User: The target is a bacterial type II toxin-antitoxin system mRNA interferase toxin of the RelE/StbE family.
Target sequence: MYKLDFTQNGFSSLGSLDKNVAQRILNKLKWLISNADEVRHISLRSNLAGLYKFRIGDWRVIYAIDQSRKILTVHKIGHRKDVYAD
Starting minibinder sequence: SVEEKKREVRYGIELLEILTPEDIKSLLKRAKKLRKEVGEEEDKTESLKELSSLLTQFIELAKKRLKEIEEEENQ

Predicted starting complex, target first:
Amino acid sequence: MYKLDFTQNGFSSLGSLDKNVAQRILNKLKWLISNADEVRHISLRSNLAGLYKFRIGDWRVIYAIDQSRKILTVHKIGHRKDVYAD
Amino acid sequence: SVEEKKREVRYGIELLEILTPEDIKSLLKRAKKLRKEVGEEEDKTESLKELSSLLTQFIELAKKRLKEIEEEENQ
């Protein structure tokens, strides 16, 4: 089972979320760390930093996987219109 | 904003069971610093008082979680 980590920017992103969106994202993260070795992670289009994403409604969660340490690191949570520009 | 900080602290409390010990230690340090800064404010609104209370709760739970993780590694 993986453990969860956040960059400082990733954790601060949580504060901008309303309760319903945040709970859906946190529930997906809990599921994802329990299933990380079985999931086909979806790469960002450029794949420049080995980053992946998942979607909850209009929101995107950008994360990295370290298989050797069993850690999922959340880098950013943002609205679809902001996740590439910012 | 104070409201965003309160939400961050609440979500941090929910995440303590699954966060790495390194991340918990980093958040604990930041929470202690923020609580000190809030305690130094001369004009404490109800929202700042709520933030201080949430930070105190997070700090206690984070310390407890770190101790639990250390005990699990020794078992």
């Amino acid at each position: 089972m993986y453990k969860l980590d956040f960059t400082q920017n990733g954790f601060s992103s949580l504060g901008s979320l309303d309760k319903n969106v945040a709970q859906r994202i946190l529930n997906k993260l809990k599921w994802l760390i329990s299933n990380a070795d079985e999931v086909r992670h979806i790469s960002l289009r450029s794949n420049l930093a080995g980053l992946y994403k998942f979607r909850i409604g209009d929101w995107r969660v950008i994360y990295a996987i370290d298989q050797s340490r069993k850690i999922l690191t959340v880098h950013k949570i943002g609205h679809r219109k902001d996740v590439y520009a910012d | 904003s104070v409201e965003e900080k309160k939400r961050e602290v609440r979500y941090g409390i929910e995440l303590l069971e699954i966060l790495t010990p390194e991340d918990i230690k980093s958040l604990l340090k930041r929470a202690k610093k923020l609580r000190k800064e809030v305690g130094e404010e001369e004009d404490k609104t109800e929202s700042l008082k709520e933030l201080s209370s949430l930070l105190t709760q997070f700090i206690e739970l984070a310390k407890k979680r770190l101790k639990e993780i250390e005990e699990e590694e020794n078992q």

Advisor: All structures and outcomes here come from computation, and none has been measured in an experiment.

User: Is Leu27→Phe in the binder likely to hurt the interaction with the target?

Advisor: No, it is predicted to help. Position 27, in the binder's second helix, rests against target Phe11 with either side chain, and pairing two aromatic rings may give a better fit. This mutant becomes the template, the best design so far and the base for the next substitution.

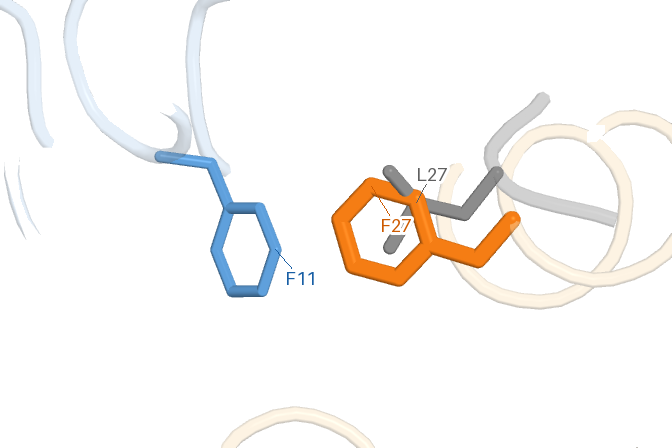
Leu27→Phe beside target Phe11, with the old side chain in gray, the new one in orange and target residues in blue. Here and below, any dashes link polar atoms that lie close in one sampled model; a bond that most other predictions lack is treated as absent in the text.

User: With Ile18→Val, does the binder become less sticky toward the target?

Advisor: No, it is predicted to become stickier. This loop residue keeps its backbone hydrogen bond to target Leu4 and its packing against Leu4 and Ile33, while losing contact with target Lys30. That does not readily explain the gain. Val18 joins the template.

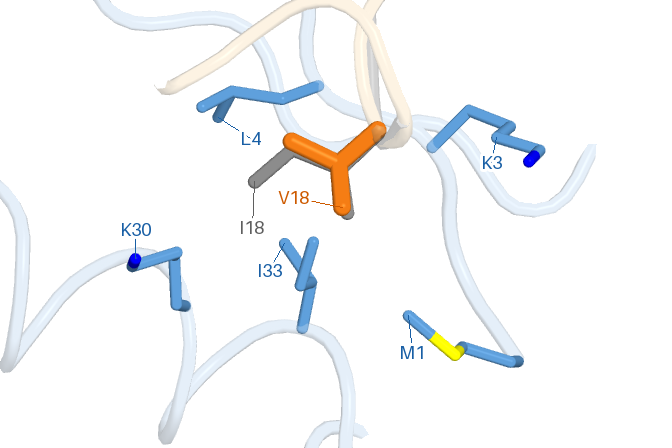
Ile18→Val with target Lys3, Leu4, Lys30 and Ile33.

User: After Asp23→Lys, does the binder attach better than before?

Advisor: Yes, it is predicted to attach far better. Asp23, in the second helix, holds a negative charge close to target Asp5. Lysine forms a salt bridge there and keeps the hydrogen bond to the backbone of target Phe6. Turning repulsion into attraction probably accounts for the gain, and Lys23 is carried forward.

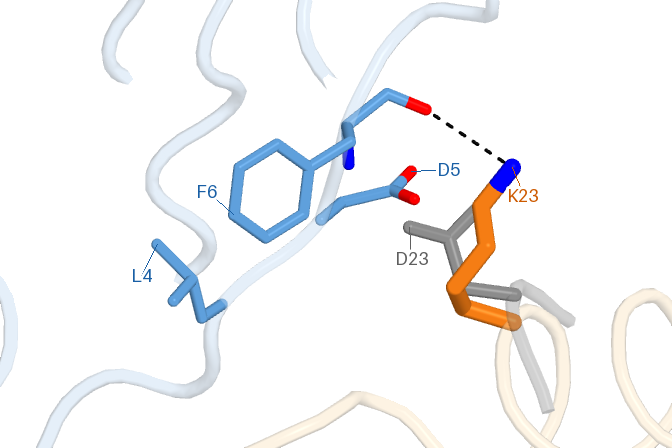
Asp23→Lys with target Leu4, Asp5 and Phe6.

User: Tyr11→Arg would impair recognition of the target. True?

Advisor: True, the predicted impairment is large. Tyr11, in the first helix, lies against target Phe11, Leu14, Ala22 and Leu26. Arginine adds hydrogen bonds to the backbone of target Leu14 and Leu17 but leaves Phe11 and Leu26. Binder Glu14 also loses its links to target Gln23 and Lys30, so the disturbance seems to spread along the helix. The template keeps Tyr11.

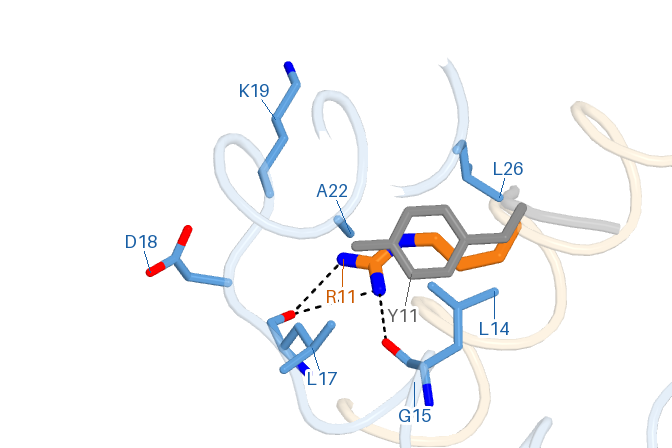
Tyr11→Arg with target Leu14, Leu17, Ala22 and Leu26.

User: Does the reversal Phe27→Leu make this a weaker binder?

Advisor: Not weaker, just about equivalent in the prediction. Leucine still meets target Phe11, and binder Arg30 gains contact with target Gln8, while Lys23 loses its salt bridge. The ring's earlier advantage apparently depends on the surrounding sequence. The template retains Phe27.

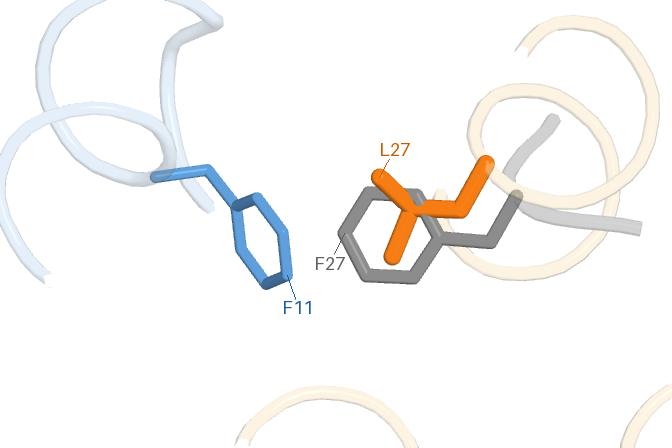
Phe27→Leu beside target Phe11.

User: Is binding preserved, improved or reduced following Leu19→Met?

Advisor: Greatly reduced, by prediction. Leu19, in the binder's loop, nestles against Leu4 and Phe6 on a target strand. Methionine only grazes target Lys3 and Leu4, which suggests that this spot needs leucine's branched shape as well as its hydrophobicity. Leu19 stays.

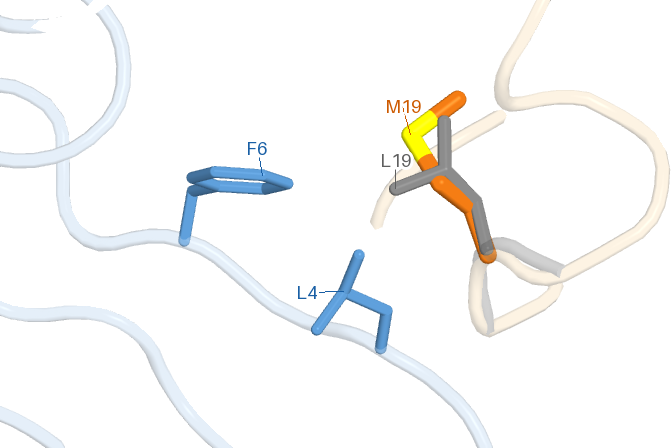
Leu19→Met with target Leu4 and Phe6.

User: Is Lys23→Glu likely to hurt the interaction?

Advisor: Yes, it likely hurts badly, and no reliable bound arrangement emerges. Glutamate would give up the salt bridge and put a negative charge back beside target Asp5. Repulsion is a plausible cause, consistent with lysine's advantage over aspartate. Lys23 stays.

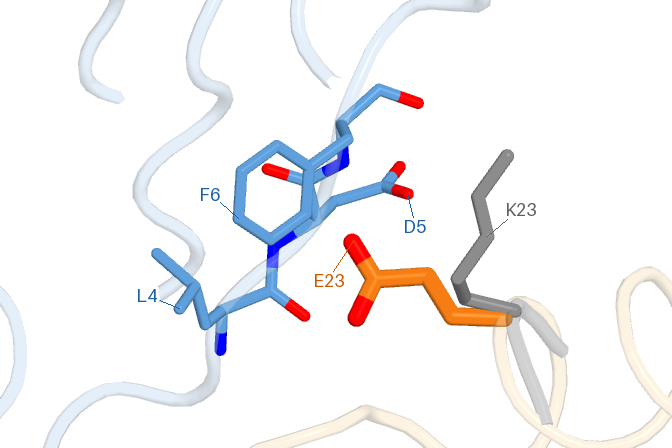
Lys23→Glu laid onto the template's pose, with target Leu4, Asp5 and Phe6.

User: With Leu19→Lys, does the binder become less sticky?

Advisor: Yes, it is predicted to be far less sticky, and its placement on the target becomes uncertain. Lysine would bring a charge to the oily surface of target Leu4 and Phe6. Like methionine, it is unbranched and probably cannot reproduce leucine's fit. The template is unchanged.

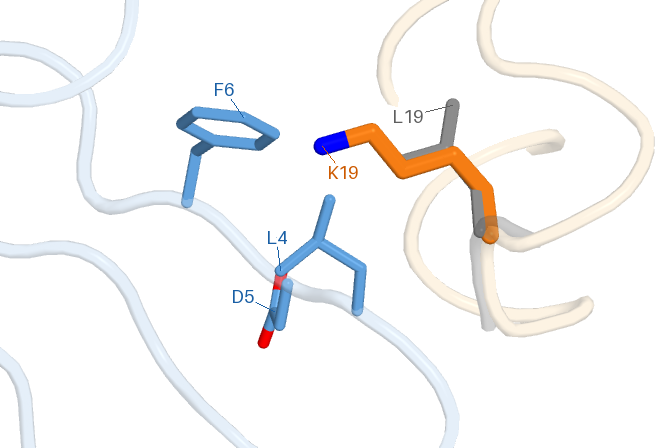
Leu19→Lys laid onto the template's pose, with target Leu4, Asp5 and Phe6.

User: After Arg7→His, does the binder attach better?

Advisor: No, it is expected to attach less well. From the first helix, Arg7 donates a hydrogen bond to the backbone of target Gly15. Histidine merely brushes that residue, presumably because it is too short to make the bond. Arg7 is retained.

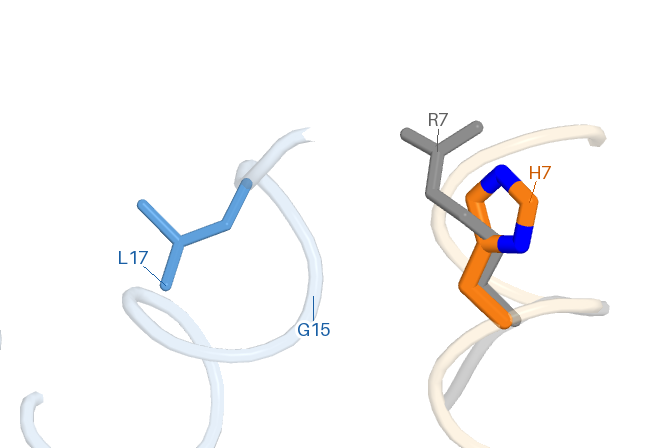
Arg7→His with target Gly15 and Leu17.

User: Glu4→Ala would impair recognition. True?

Advisor: Not true; predicted recognition stays about steady. Glu4, early in the first helix, only skims target Gly15 and Ser16, and alanine skims Gly15. There seems to be little to lose by trimming it. The template keeps Glu4.

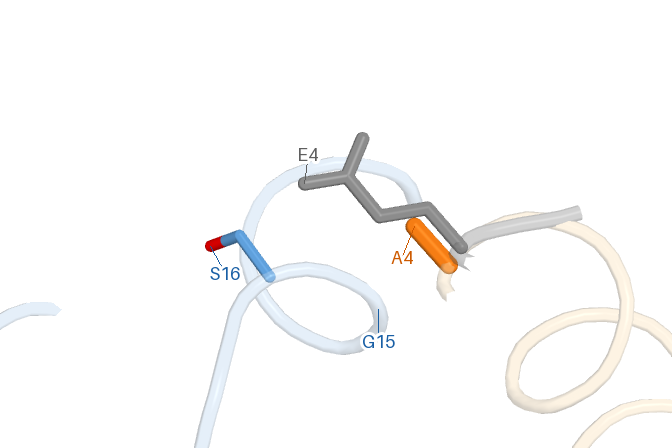
Glu4→Ala with target Gly15 and Ser16.

User: Does Tyr11→Arg + Leu34→Ala make this a weaker binder?

Advisor: Yes, a far weaker one in the prediction. Position 34, in the second helix, has no lasting target contact with either residue. Arg11 bonds to the backbone of target Leu17 but leaves Leu26, and binder Glu14 again loses target Gln23 and Lys30. The result resembles Tyr11→Arg alone, and neither substitution is kept.

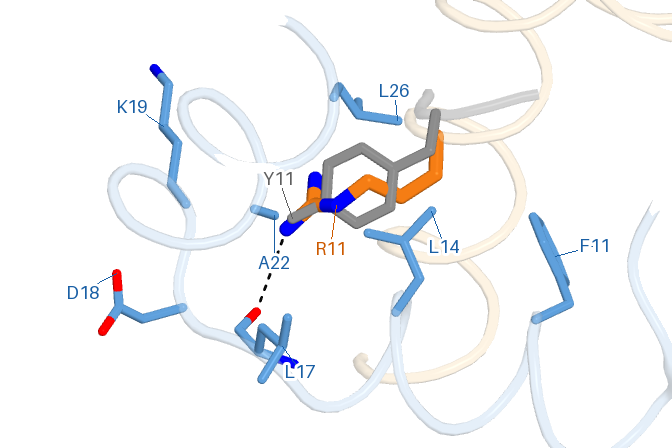
Tyr11→Arg from the double mutant, with target Phe11, Leu14, Leu17, Ala22 and Leu26.

User: Is binding preserved, improved or reduced following Tyr11→Asn?

Advisor: Reduced, according to the prediction. Asparagine still touches target Phe11 and Leu14 but no longer reaches Ala22 or Leu26. A small polar side chain probably leaves this hydrophobic patch partly uncovered. Tyr11 stays.

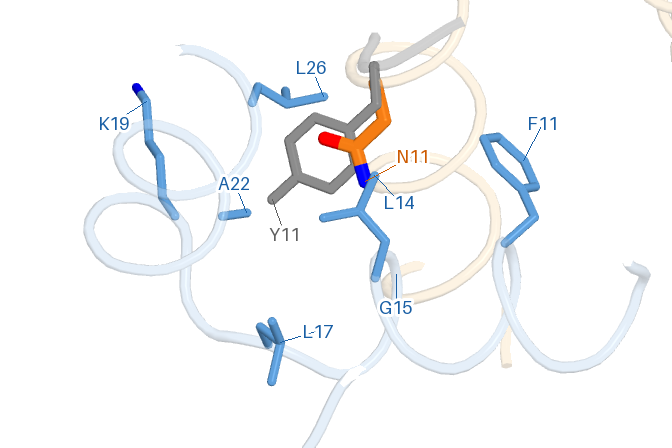
Tyr11→Asn with target Phe11, Leu14, Ala22 and Leu26.

User: Is Tyr11→Phe likely to hurt the interaction?

Advisor: Yes, it likely hurts a great deal. Phenylalanine keeps all of tyrosine's packing partners and adds target Gly15, so the contacts do not explain the drop. The missing hydroxyl may matter, although no hydrogen bond from it to the target is evident. The template is unchanged.

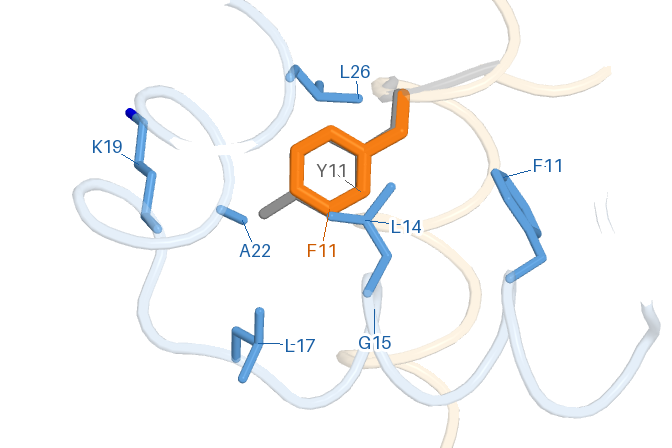
Tyr11→Phe with target Phe11, Leu14, Gly15, Ala22 and Leu26.

User: With Glu14→Asp, does the binder become less sticky?

Advisor: Yes, it is predicted to be less sticky. Both acids, at this first-helix position, hydrogen-bond to target Gln23 and form a salt bridge with target Lys30. Aspartate trades packing against Lys30 for a backbone hydrogen bond. With the charge unchanged, its shorter reach may be the drawback. Glu14 stays.

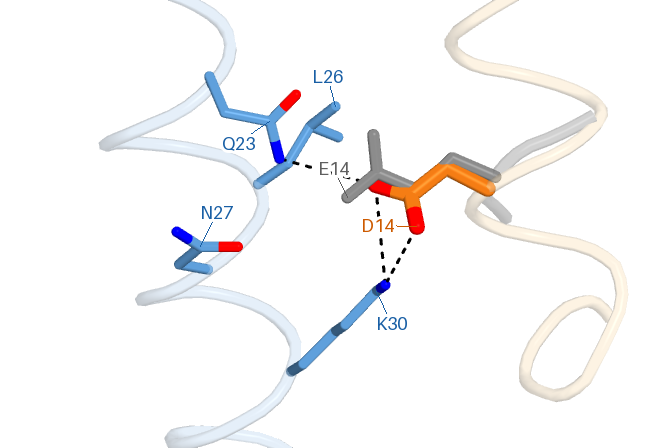
Glu14→Asp with target Gln23, Leu26 and Lys30.

User: After Leu15→Phe, does the binder attach better?

Advisor: No, it is predicted to attach far less well, with no dependable docking position. Leu15, in the first helix, fits against target Phe6 and Leu26. A rigid ring may be too bulky for that space. Leu15 is retained.

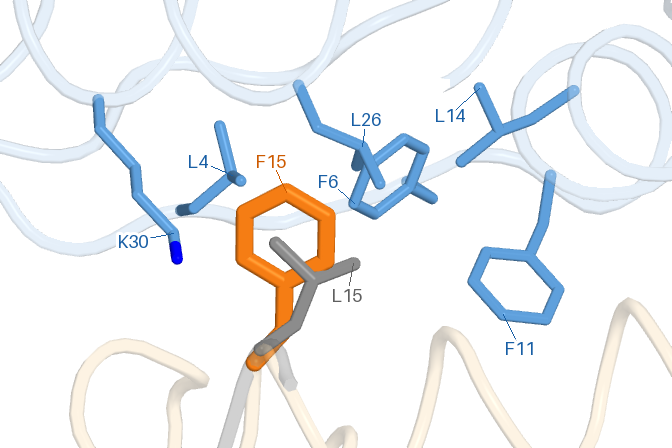
Leu15→Phe with target Leu4, Phe6, Phe11, Leu14 and Leu26.

User: Glu4→Gln + Tyr11→Arg would impair recognition. True?

Advisor: Not true; recognition is predicted to improve. Where Glu4 made only glancing contact, Gln4 hydrogen-bonds to target Ser12, including its backbone, and packs against Gly15. Arg11 bonds to the backbone of target Leu14 and Leu17 while covering Leu14, Ala22 and Leu26. This time binder Glu14 keeps its hydrogen bond and salt bridge.

Since Tyr11→Arg alone fares so poorly, Gln4 appears to make the arginine workable, perhaps by anchoring the start of the helix. Its effect without Arg11 is unknown. Both substitutions enter the template.

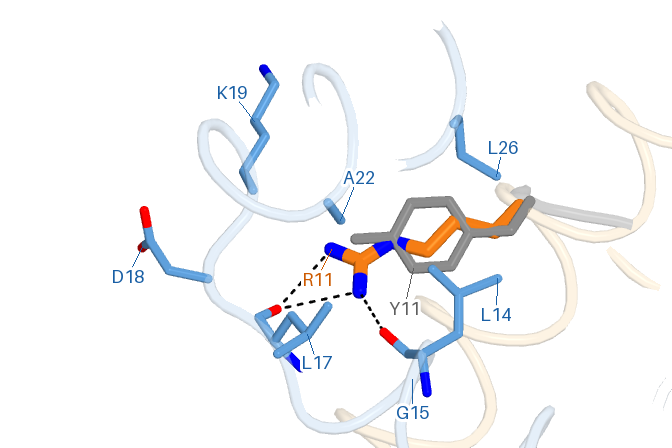
Tyr11→Arg from the mutant that also carries Glu4→Gln, with target Leu14, Leu17, Ala22 and Leu26.

User: Does Arg65→Gln make this a weaker binder?

Advisor: Yes, it is predicted to be weaker. Arg65, in the third helix, sits near the like charge of target Lys3, whereas glutamine makes no persistent target contact. Removing that repulsion might be expected to help, so the contacts leave the loss unexplained. Arg65 stays.

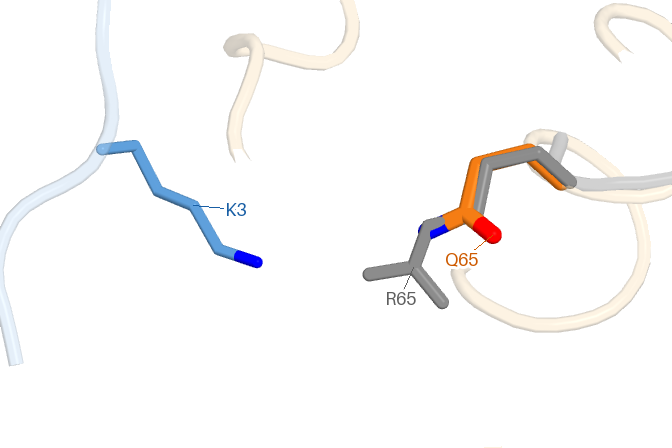
Arg65→Gln near target Lys3.

User: Is binding preserved, improved or reduced following Val18→Ala?

Advisor: Roughly preserved, by prediction. Alanine gives up packing against target Leu4 and Ile33 but keeps the backbone hydrogen bond to Leu4, and binder Glu17 gains a backbone hydrogen bond with target Lys3. Isoleucine, valine and alanine all make the Leu4 bond, and extra bulk seems unnecessary here. The template keeps Val18.

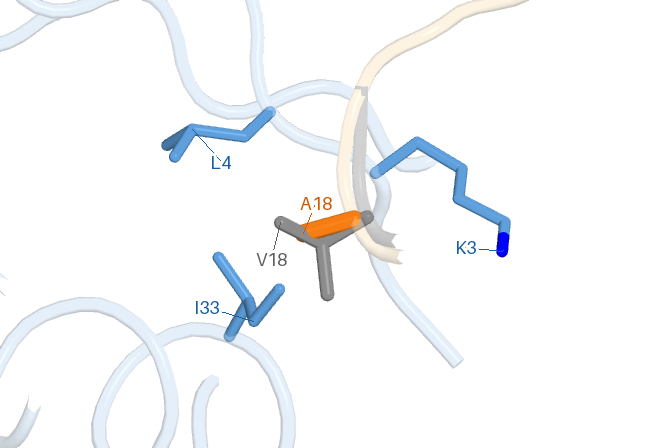
Val18→Ala with target Lys3, Leu4 and Ile33.

User: Is Glu14→Lys likely to hurt the interaction?

Advisor: No, the interaction probably stays about the same. The salt bridge to target Lys30 disappears, but lysine still hydrogen-bonds to target Gln23, packs against Leu26 and makes a backbone hydrogen bond with Lys30. Taken with the aspartate mutant, this suggests that length matters more than charge here. Glu14 remains.

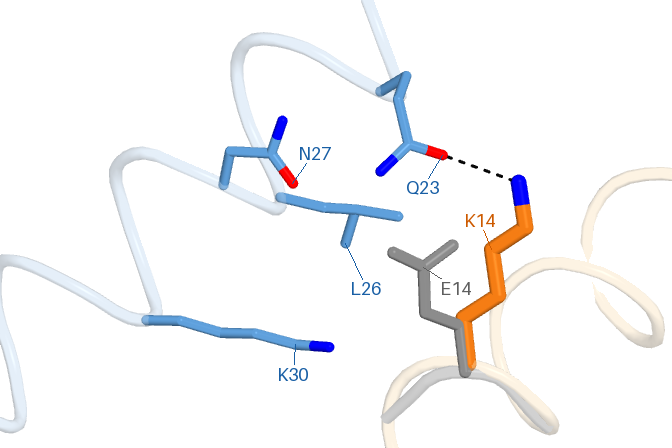
Glu14→Lys with target Gln23, Leu26 and Lys30.

User: Which design is best overall?

Advisor: The last template, carrying Glu4→Gln + Tyr11→Arg + Ile18→Val + Asp23→Lys + Leu27→Phe. It is predicted to bind far better than the starting design, and its interface is modelled with confidence.
Final sequence: SVEQKKREVRRGIELLEVLTPEKIKSFLKRAKKLRKEVGEEEDKTESLKELSSLLTQFIELAKKRLKEIEEEENQ

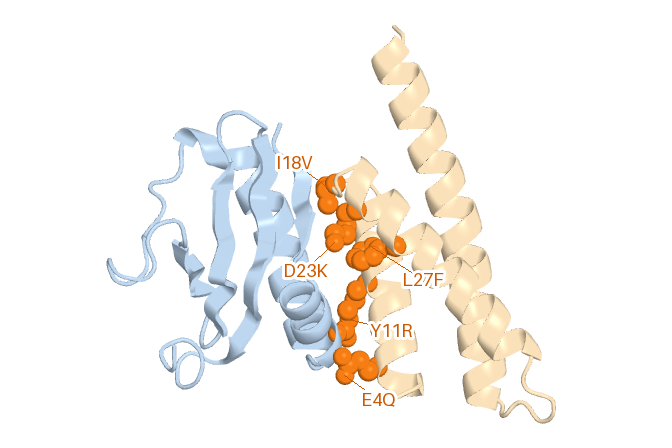
The whole final complex, with the target in pale blue, the binder in pale orange and side chains that differ from the start as orange spheres.

User: What does this target want from a binder?

Advisor: The predictions favor leucine at binder positions 15 and 19, covering target Leu4, Phe6 and Leu26. Beside them, the loop backbone at positions 18 and 20 pairs with target Leu4, with valine or alanine sufficient at 18. Position 23 does best with a positive lysine facing target Asp5, and either phenylalanine or leucine at 27 can cover target Phe11.

Along the first helix, they favor Arg7 reaching the backbone of target Gly15 and a long polar side chain at 14 reaching target Gln23. Position 11 faces target Leu14, Ala22 and Leu26 and suits tyrosine or, better still, arginine accompanied by Gln4 bonding to target Ser12.

They disfavor an acid at 23, methionine or lysine at 19, phenylalanine at 15, shorter side chains at 7 and 14, and glutamine in place of Arg65. At 11, they argue against asparagine, phenylalanine and arginine without Gln4. Even conservative substitutions can be costly in these models, and one that fares poorly alone can be part of a better pair.